Mutating a minibinder against a DUF1653 domain-containing protein

Target, the DUF1653 domain-containing protein from Limnoglobus roseus: MTDEVKAGRYRHFKGQEYEVVDVACHHETKEAFVVYRALYGERLTWVRPVADFVARVDVPGGGSVARFLYIGTTCDEFPAEDSGDAREGDASA

Starting minibinder: GPPPDPDLPNVPVPVAKLIEIAEKIDPEFGKKVREALKGLGDTVTDDEYNAALYVKYDGNIPADKAARVWRAVLQ

Backbone model:
């Protein structure tokens, strides 16, 4: 089962953040896998079936939440919320 | 499965202990934990604890603090 998974930043429901870098397809089976990298610890790269990545998690007391929530595009600019301009915002703020 | 870091045991732990330790570490976080776990049973697993916090924090859980509290309960 293949759903569109955007490349970019995601938050796992336990709060850790990851970067989805691509969706890969197995050459023979055509199964799609999300390729994602931890943004904490050793920054390991993982794969997970797309269906598992996009699944929902039940909440005690009712309802459900996304296992991984899309939170934005990948950006090399750190810090602040600006995402591509080398302005002196953090220095001049 | 999830990445091994942090690889926390998904075993039932007492809600009262989670609240106690959370409030000791950070009173504001502890208040959120108390509210998030209100009305749930006497124990929760790591998945249940984090899913409840997810709702309370609108998806932006302080992951390091939540994990620290969980580890402290298991010690």
């Amino acid at each position: 089962m293949t759903d569109e998974v955007k490349a970019g930043r995601y938050r796992h429901f336990k709060g850790q953040e990851y970067e989805v870098v691509d969706v890969a397809c197995h050459h023979e089976t055509k199964e799609a896998f999300v390729v994602y990298r931890a943004l904490y610890g050793e920054r390991l790269t993982w794969v997970r079936p797309v269906a598992d990545f996009v699944a929902r998690v039940d909440v005690p007391g009712g309802g459900s939440v996304a296992r991984f929530l899309y939170i934005g595009t990948t950006c090399d600019e750190f810090p602040a919320e600006d995402s591509g301009d080398a302005r002196e915002g953090d220095a001049s703020a | 499965g999830p990445p091994p870091d942090p690889d926390l045991p998904n075993v039932p732990v007492p809600v009262a202990k989670l609240i106690e330790i959370a409030e000791k570490i950070d009173p504001e976080f502890g208040k959120k934990v108390r509210e998030a776990l209100k009305g749930l049973g006497d124990t929760v697993t790591d998945d249940e604890y984090n899913a409840a916090l997810y709702v309370k924090y609108d998806g932006n859980i302080p992951a390091d603090k939540a994990a620290r509290v969980w580890r402290a309960v298991l010690q």

The target site comprised Arg11, Gly15, Gln16, Trp46, Val57 to Val59 and Val65 in strands, and Phe13, Lys14, Tyr40, Pro60 and Gly61 in loops. The binder initially faced it with helix 3, helped by helix 4 and several loops. All structures and binding effects described here were computed, and none was measured. Each candidate was made from, and compared with, the running best.

Candidate 1. Y54F in helix 3 and P62Y in the loop after it were together predicted to be damaging. Binder Tyr54 had rested against target Phe13 and Val65, while Pro62 had no lasting contact. The mutant could not be placed reliably on the target. Losing the hydroxyl or the proline's backbone restraint may have mattered, and the starting design remained the running best.

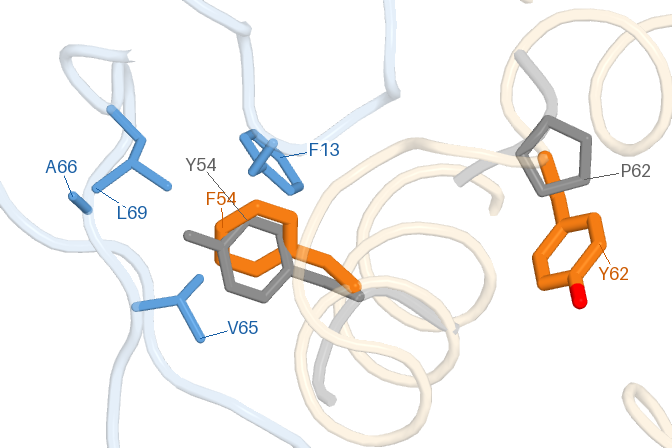
Y54F and P62Y on the earlier pose near target Phe13 and Val65, with old side chains gray, new ones orange and target residues blue. Throughout, dashed lines are the polar contacts of just the one model drawn; the description keeps to bonds found in a majority of the models.

Candidate 2. The loop mutations P6N and I61Y underperformed in silico. Binder Pro6 had only grazed target Gln16, whereas Ile61 had lain against target Lys14. No convincing complex emerged, and the pair was dropped. A tyrosine ring may have been too bulky beside the lysine, although P6N could have contributed.

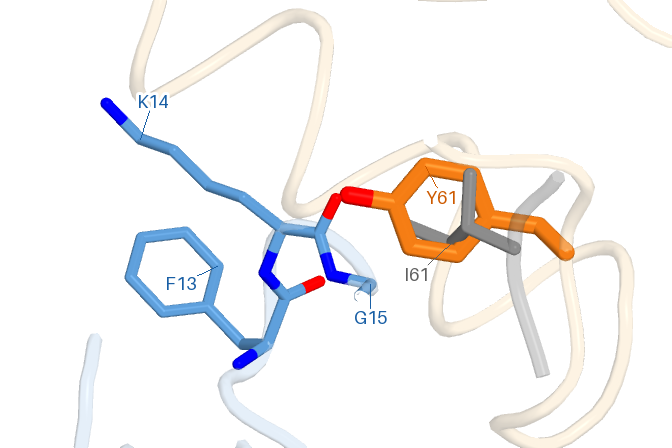
I61Y on the earlier pose, with target Phe13, Lys14 and Gly15.

Candidate 3. E48K in helix 3, paired with I61E, was predicted to be severely damaging. The binder's Glu48 had touched target Pro60 and its Ile61 target Lys14, but the mutant's placement was uncertain. Glutamate near a lysine might seem attractive, yet it gave up a nonpolar contact, and the simultaneous charge reversal at 48 confounded the result. Neither was kept.

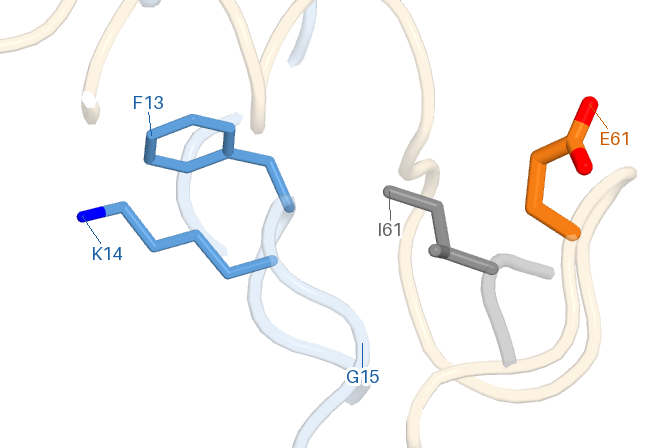
I61E on the earlier pose, beside target Phe13, Lys14 and Gly15.

Candidate 4. N50H, alone in helix 3, underperformed in silico and was discarded. Binder Asn50 had nestled against target Phe13 and Lys14, and with histidine there was no dependable binding mode. The imidazole ring probably fitted this spot less well than the smaller amide.

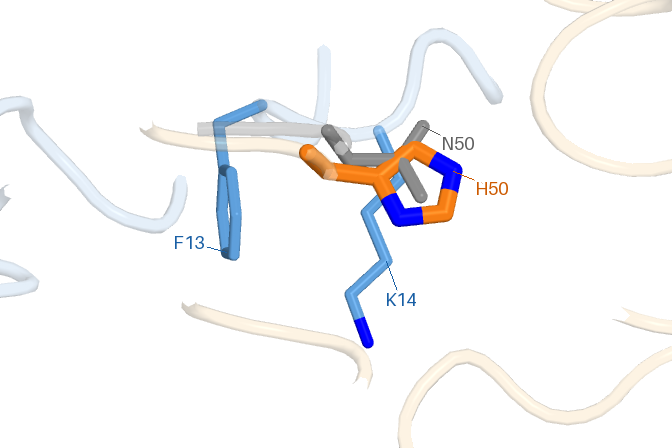
N50H beside target Phe13 and Lys14.

Candidate 5. The helix 3 mutations A52Y and Y54H were predicted to be damaging. Binder Ala52 had just brushed target Pro60, and Tyr54 had covered target Phe13 and Val65. The new arrangement was too uncertain to read, so crowding at 52 could not be distinguished from a poorly suited ring at 54. The running best was unchanged.

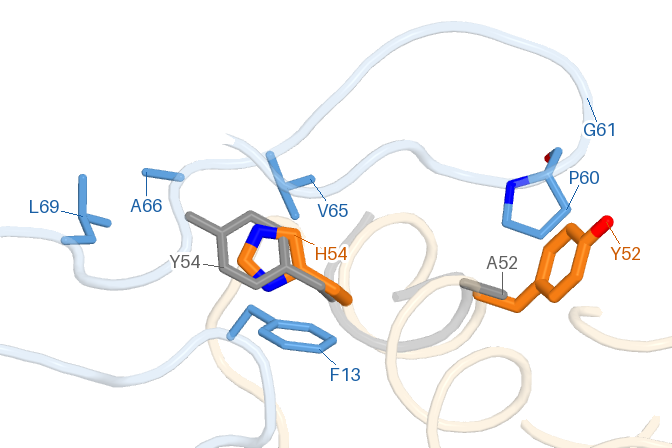
Y54H and A52Y, with target Phe13, Pro60, Gly61 and Val65.

Candidate 6. E48D in helix 3 and A63T in helix 4 outperformed the starting design in silico. The binder shifted on the target, and its shorter Asp48 lost the contact Glu48 had made with target Pro60. Thr63 kept alanine's packing on target Gly15 and Gln16 and added a hydrogen bond to the backbone of target Lys14. That bond may have helped, but neither mutation was isolated. Both entered the running best.

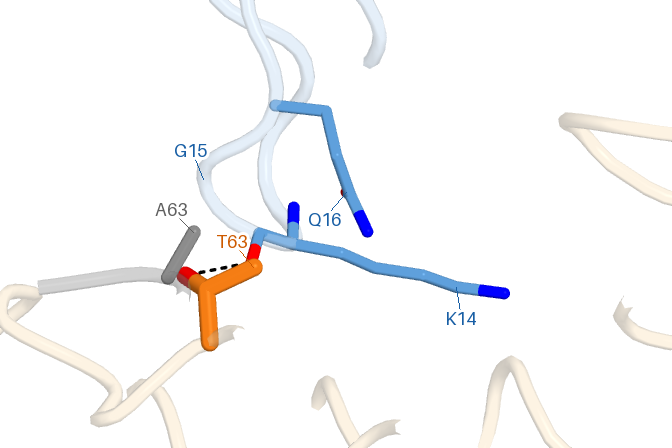
A63T beside target Lys14, Gly15 and Gln16.

Candidate 7. P6V in the N-terminal loop, with the reversion T63A, was predicted to be advantageous and became the running best. Neither proline nor valine at 6 held a steady target contact. Binder Ala63 gave up the hydrogen bond and the target Gln16 contact, retaining Gly15. The binder moved again, bringing its Pro3 onto target Trp46, Asp48 onto target Pro60 and Ala51 onto target Phe13. The threonine's bond was thus dispensable, and the gain may have come from better overall seating.

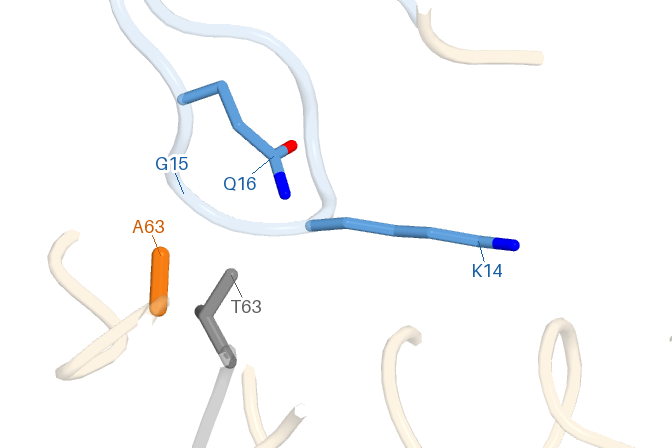
T63A beside target Lys14, Gly15 and Gln16.

Candidate 8. With A51Q and Y54L in helix 3, the binder underperformed badly in silico. Its Ala51 had sat against target Phe13 and Val59, and Tyr54 against Phe13 and Val65. No trustworthy pose remained, and both mutations were dropped. Glutamine may have been too long and polar for a nonpolar spot that suited a methyl group, though leucine's share was unknown.

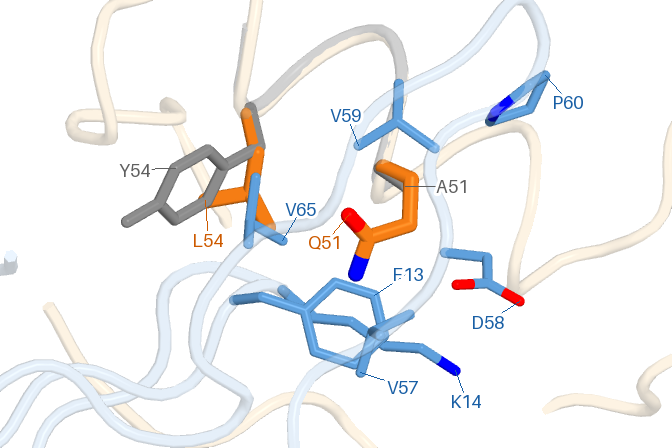
Y54L and A51Q on the earlier pose, near target Phe13, Val59 and Val65.

Candidate 9. P2S, near the binder's N terminus, was predicted to be damaging and was not retained. Pro2 had made no persistent contact, and Ser2 only skimmed target Trp46. The contacts did not explain the decline, though serine may have loosened the proline-rich segment.

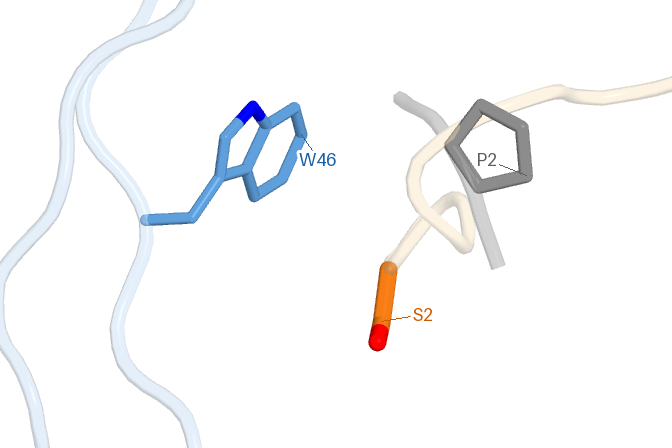
P2S near target Trp46, with the old binder laid onto the new pose.

Candidate 10. The single helix 3 mutation D46W was predicted to be severely damaging. Binder Asp46 had formed a salt bridge with target Lys14, and the tryptophan mutant lacked a credible docked position. A bulky, neutral indole cannot supply that charge pairing, which suggested that the neighbouring binder Asp47 was not enough alone. Asp46 stayed.

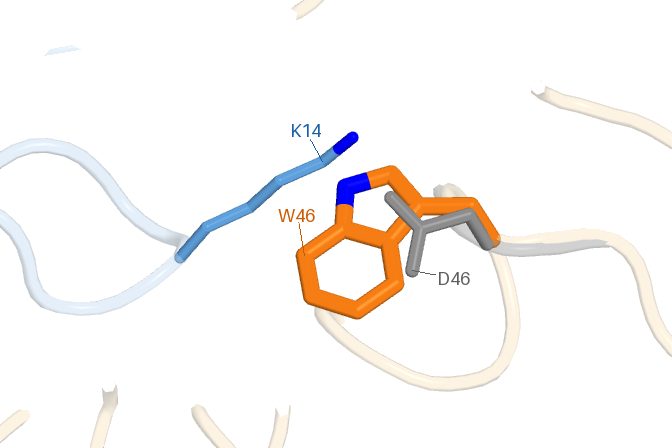
D46W on the earlier pose, beside target Lys14.

Candidate 11. The loop mutations G41P and I61V outperformed the running best in silico and were carried forward. Binder position 41 had no steady target contact before or after. Val61 lay against target Lys14 as isoleucine had, while binder Asn60 lost its contact with target Arg11. Proline may have stiffened its loop, or the smaller valine may have fitted better, but the contacts offered no clear explanation.

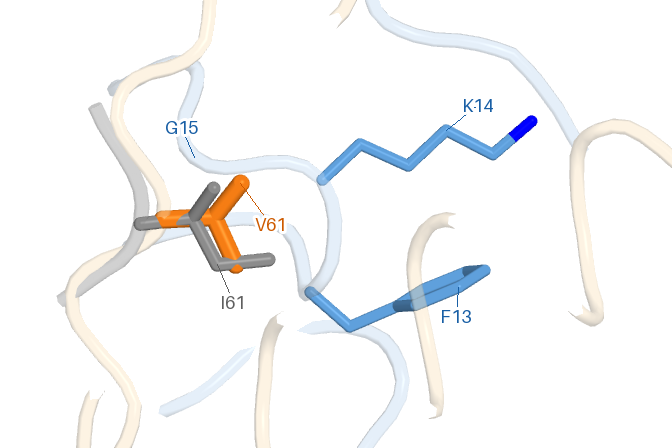
I61V with target Phe13, Lys14 and Gly15.

Candidate 12. K31A in helix 2 and D58I in a loop underperformed in silico and were set aside. Neither binder position engaged the target consistently, with either the old or the new residue. The contacts left the loss unexplained, although removing these charged side chains might have affected the binder's own structure.

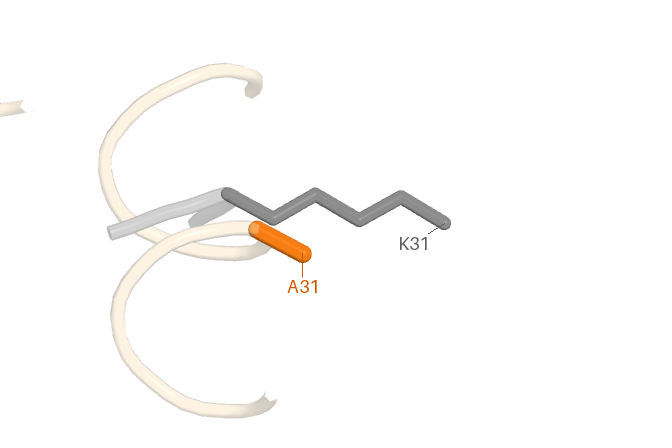
K31A, with no target residue close enough to be drawn.

Candidate 13. Y54N, alone in helix 3, was predicted to be advantageous and joined the running best. Binder Asn54 preserved tyrosine's packing on target Phe13 and Val65 and added a hydrogen bond to the Phe13 backbone. Binder Asn60 also regained target Arg11. An aromatic ring was therefore unnecessary here. The short amide seemed well placed to reach the backbone, which phenylalanine and leucine side chains cannot hydrogen-bond to, and which histidine would approach with different geometry.

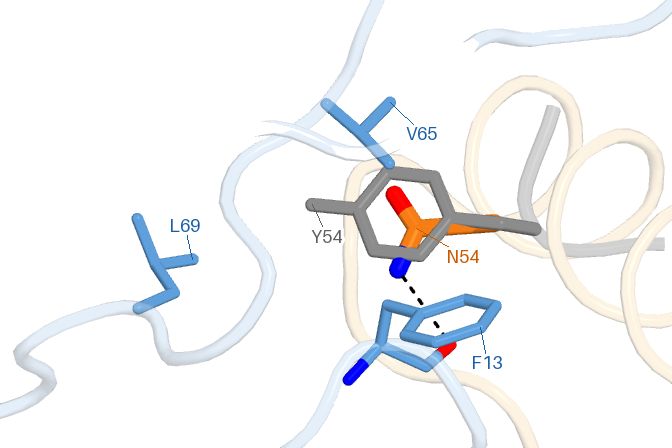
Y54N with target Phe13, Val65 and Leu69.

Candidate 14. A51F in helix 3 and D64A in helix 4 underperformed by a wide margin in silico, and neither was kept. Binder Ala51 had fitted against target Phe13 and Val59, while Asp64 had no regular contact. The mutant's position could not be established. Read alongside A51Q, this suggested little room at 51 even for a nonpolar group, although both substitutions had come with a second mutation.

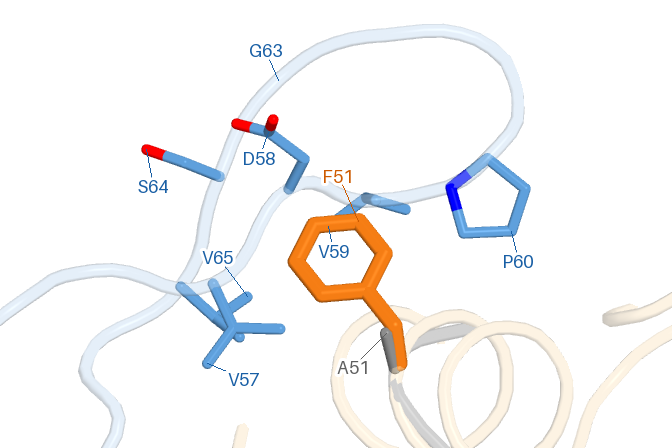
A51F on the earlier pose, near target Val57, Val59, Pro60 and Val65.

Candidate 15. Together in helix 3, D46F and V55I were predicted to be severely damaging. The binder's Asp46 had paired with target Lys14 and its Val55 had touched target Val59, but no reliable complex was obtained. As with D46W, loss of the salt bridge was the likely cause, leaving the conservative V55I hard to judge. Both were dropped.

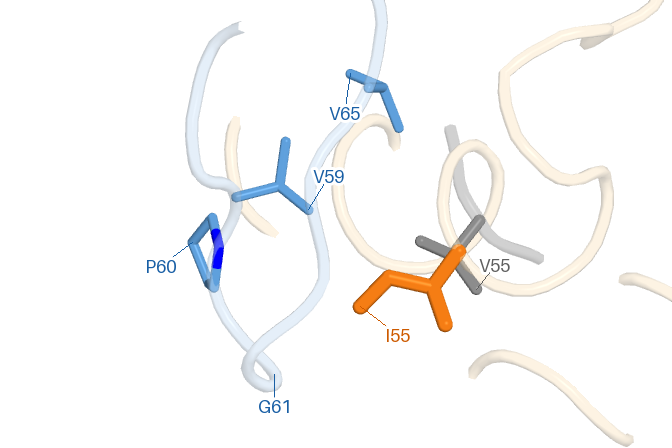
V55I with target Val59, Pro60, Gly61 and Val65.

Candidate 16. The loop mutations D7N and L40I were predicted to be tolerated, with essentially no change. Binder position 7 still made no lasting contact, and Ile40 leaned on target Pro60 as leucine had. Either branched nonpolar side chain appeared to suit the proline ring. The running best kept Asp7 and Leu40.

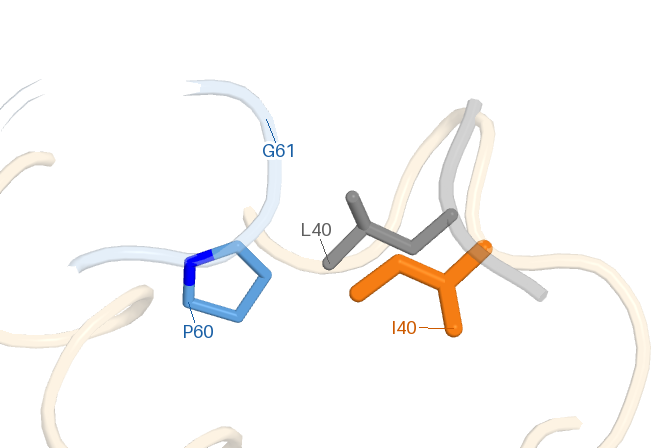
L40I beside target Pro60 and Gly61.

Candidate 17. V6K and D7S, in the N-terminal loop, underperformed sharply in silico and were discarded. Binder Val6 had only glanced off target Tyr40, Asp7 had no stable contact, and the mutant could not be docked with confidence. Such slight contacts did not account for the loss. The added positive charge may have been unwelcome at a site containing target Arg11 and Lys14.

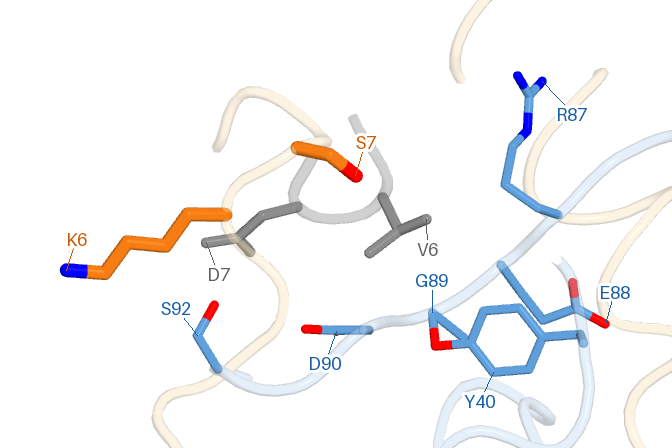
V6K and D7S on the earlier pose, near target Tyr40, Arg87 and Glu88.

Candidate 18. The helix 4 mutations A63D and D64E were predicted to be severely damaging. Binder Ala63 had lain against target Gly15 and Gln16, with Asp64 making no sustained contact. The mutant had no well-defined pose and was not kept. This snug spot had accepted neutral alanine and threonine, so a carboxylate may have been costly to bury, though D64E could also have mattered.

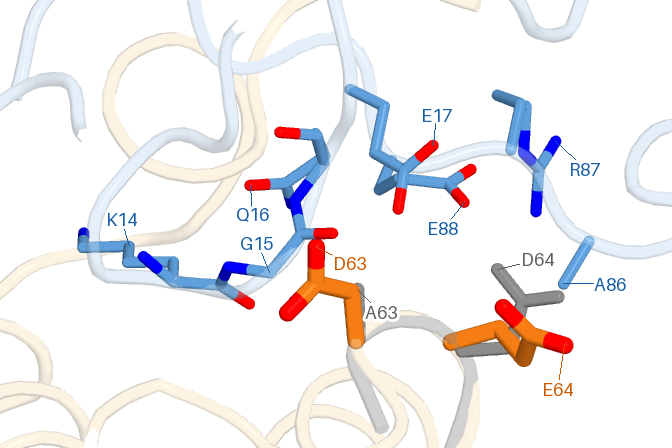
A63D and D64E on the earlier pose, near target Lys14, Gly15, Gln16 and Glu17.

Candidate 19. L40Q in a loop and D64F in helix 4 underperformed heavily in silico, leaving the running best in place. Binder Leu40 had rested on target Pro60, Asp64 had no steady partner, and the mutant's placement was unresolved. Polar glutamine may have suited the proline less well than leucine or isoleucine. However, every candidate that replaced Asp64 had fared very poorly, so an indirect role for that residue remained possible.

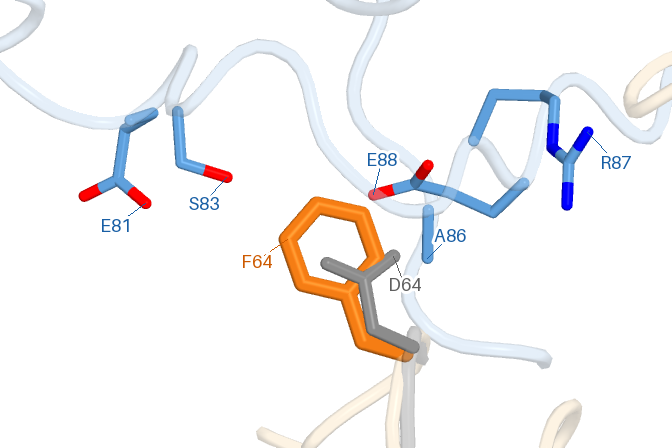
D64F on the earlier pose, near target Glu81, Ser83, Ala86, Arg87 and Glu88.

The overall best was candidate 13, carrying P6V, G41P, E48D, Y54N and I61V: GPPPDVDLPNVPVPVAKLIEIAEKIDPEFGKKVREALKGLPDTVTDDDYNAALNVKYDGNVPADKAARVWRAVLQ

It far outperformed the starting design in silico, and its interface was predicted with confidence.

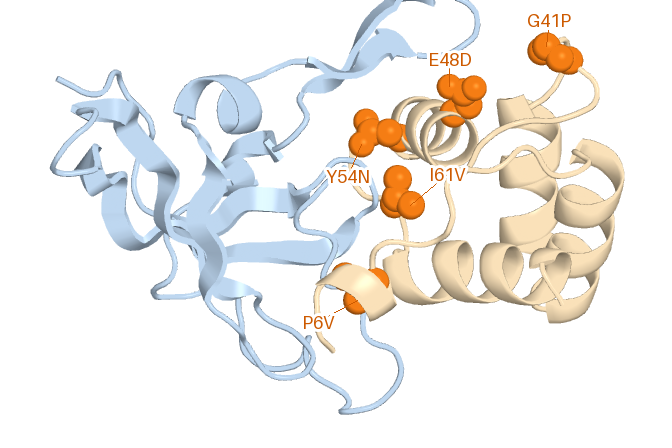
The whole final complex, with the target pale blue, the binder pale orange and side chains that differ from the start as orange spheres.

The predictions favored a binder that met target Lys14 with acidic side chains and the patch of Phe13, Val59 and Val65 with compact ones. Binder Asp46 and Asp47 supplied salt bridges to Lys14, with Asn50 and Val61 packed alongside. Small Ala51 and Val55 lay on the nonpolar patch, and Asn54 combined packing with a hydrogen bond to the target's Phe13 backbone. Of these, Asp46, Asn50 and Asn54 had the support of single mutations.

Around that centre, the models favored a branched nonpolar residue at binder position 40, joined by Asp48, against target Pro60, and a small neutral residue at 63 against target Gly15 and Gln16. Binder Pro3 rested on target Trp46, and Asn60 hydrogen-bonded to target Arg11.

The predictions argued against aromatic residues at binder position 46, histidine at 50 and serine at 2. More tentatively, because the mutations came in pairs, they disfavored large residues at 51, tyrosine or glutamate at 61, aspartate at 63, glutamine at 40, lysine at 6 or 48, and replacement of Asp64.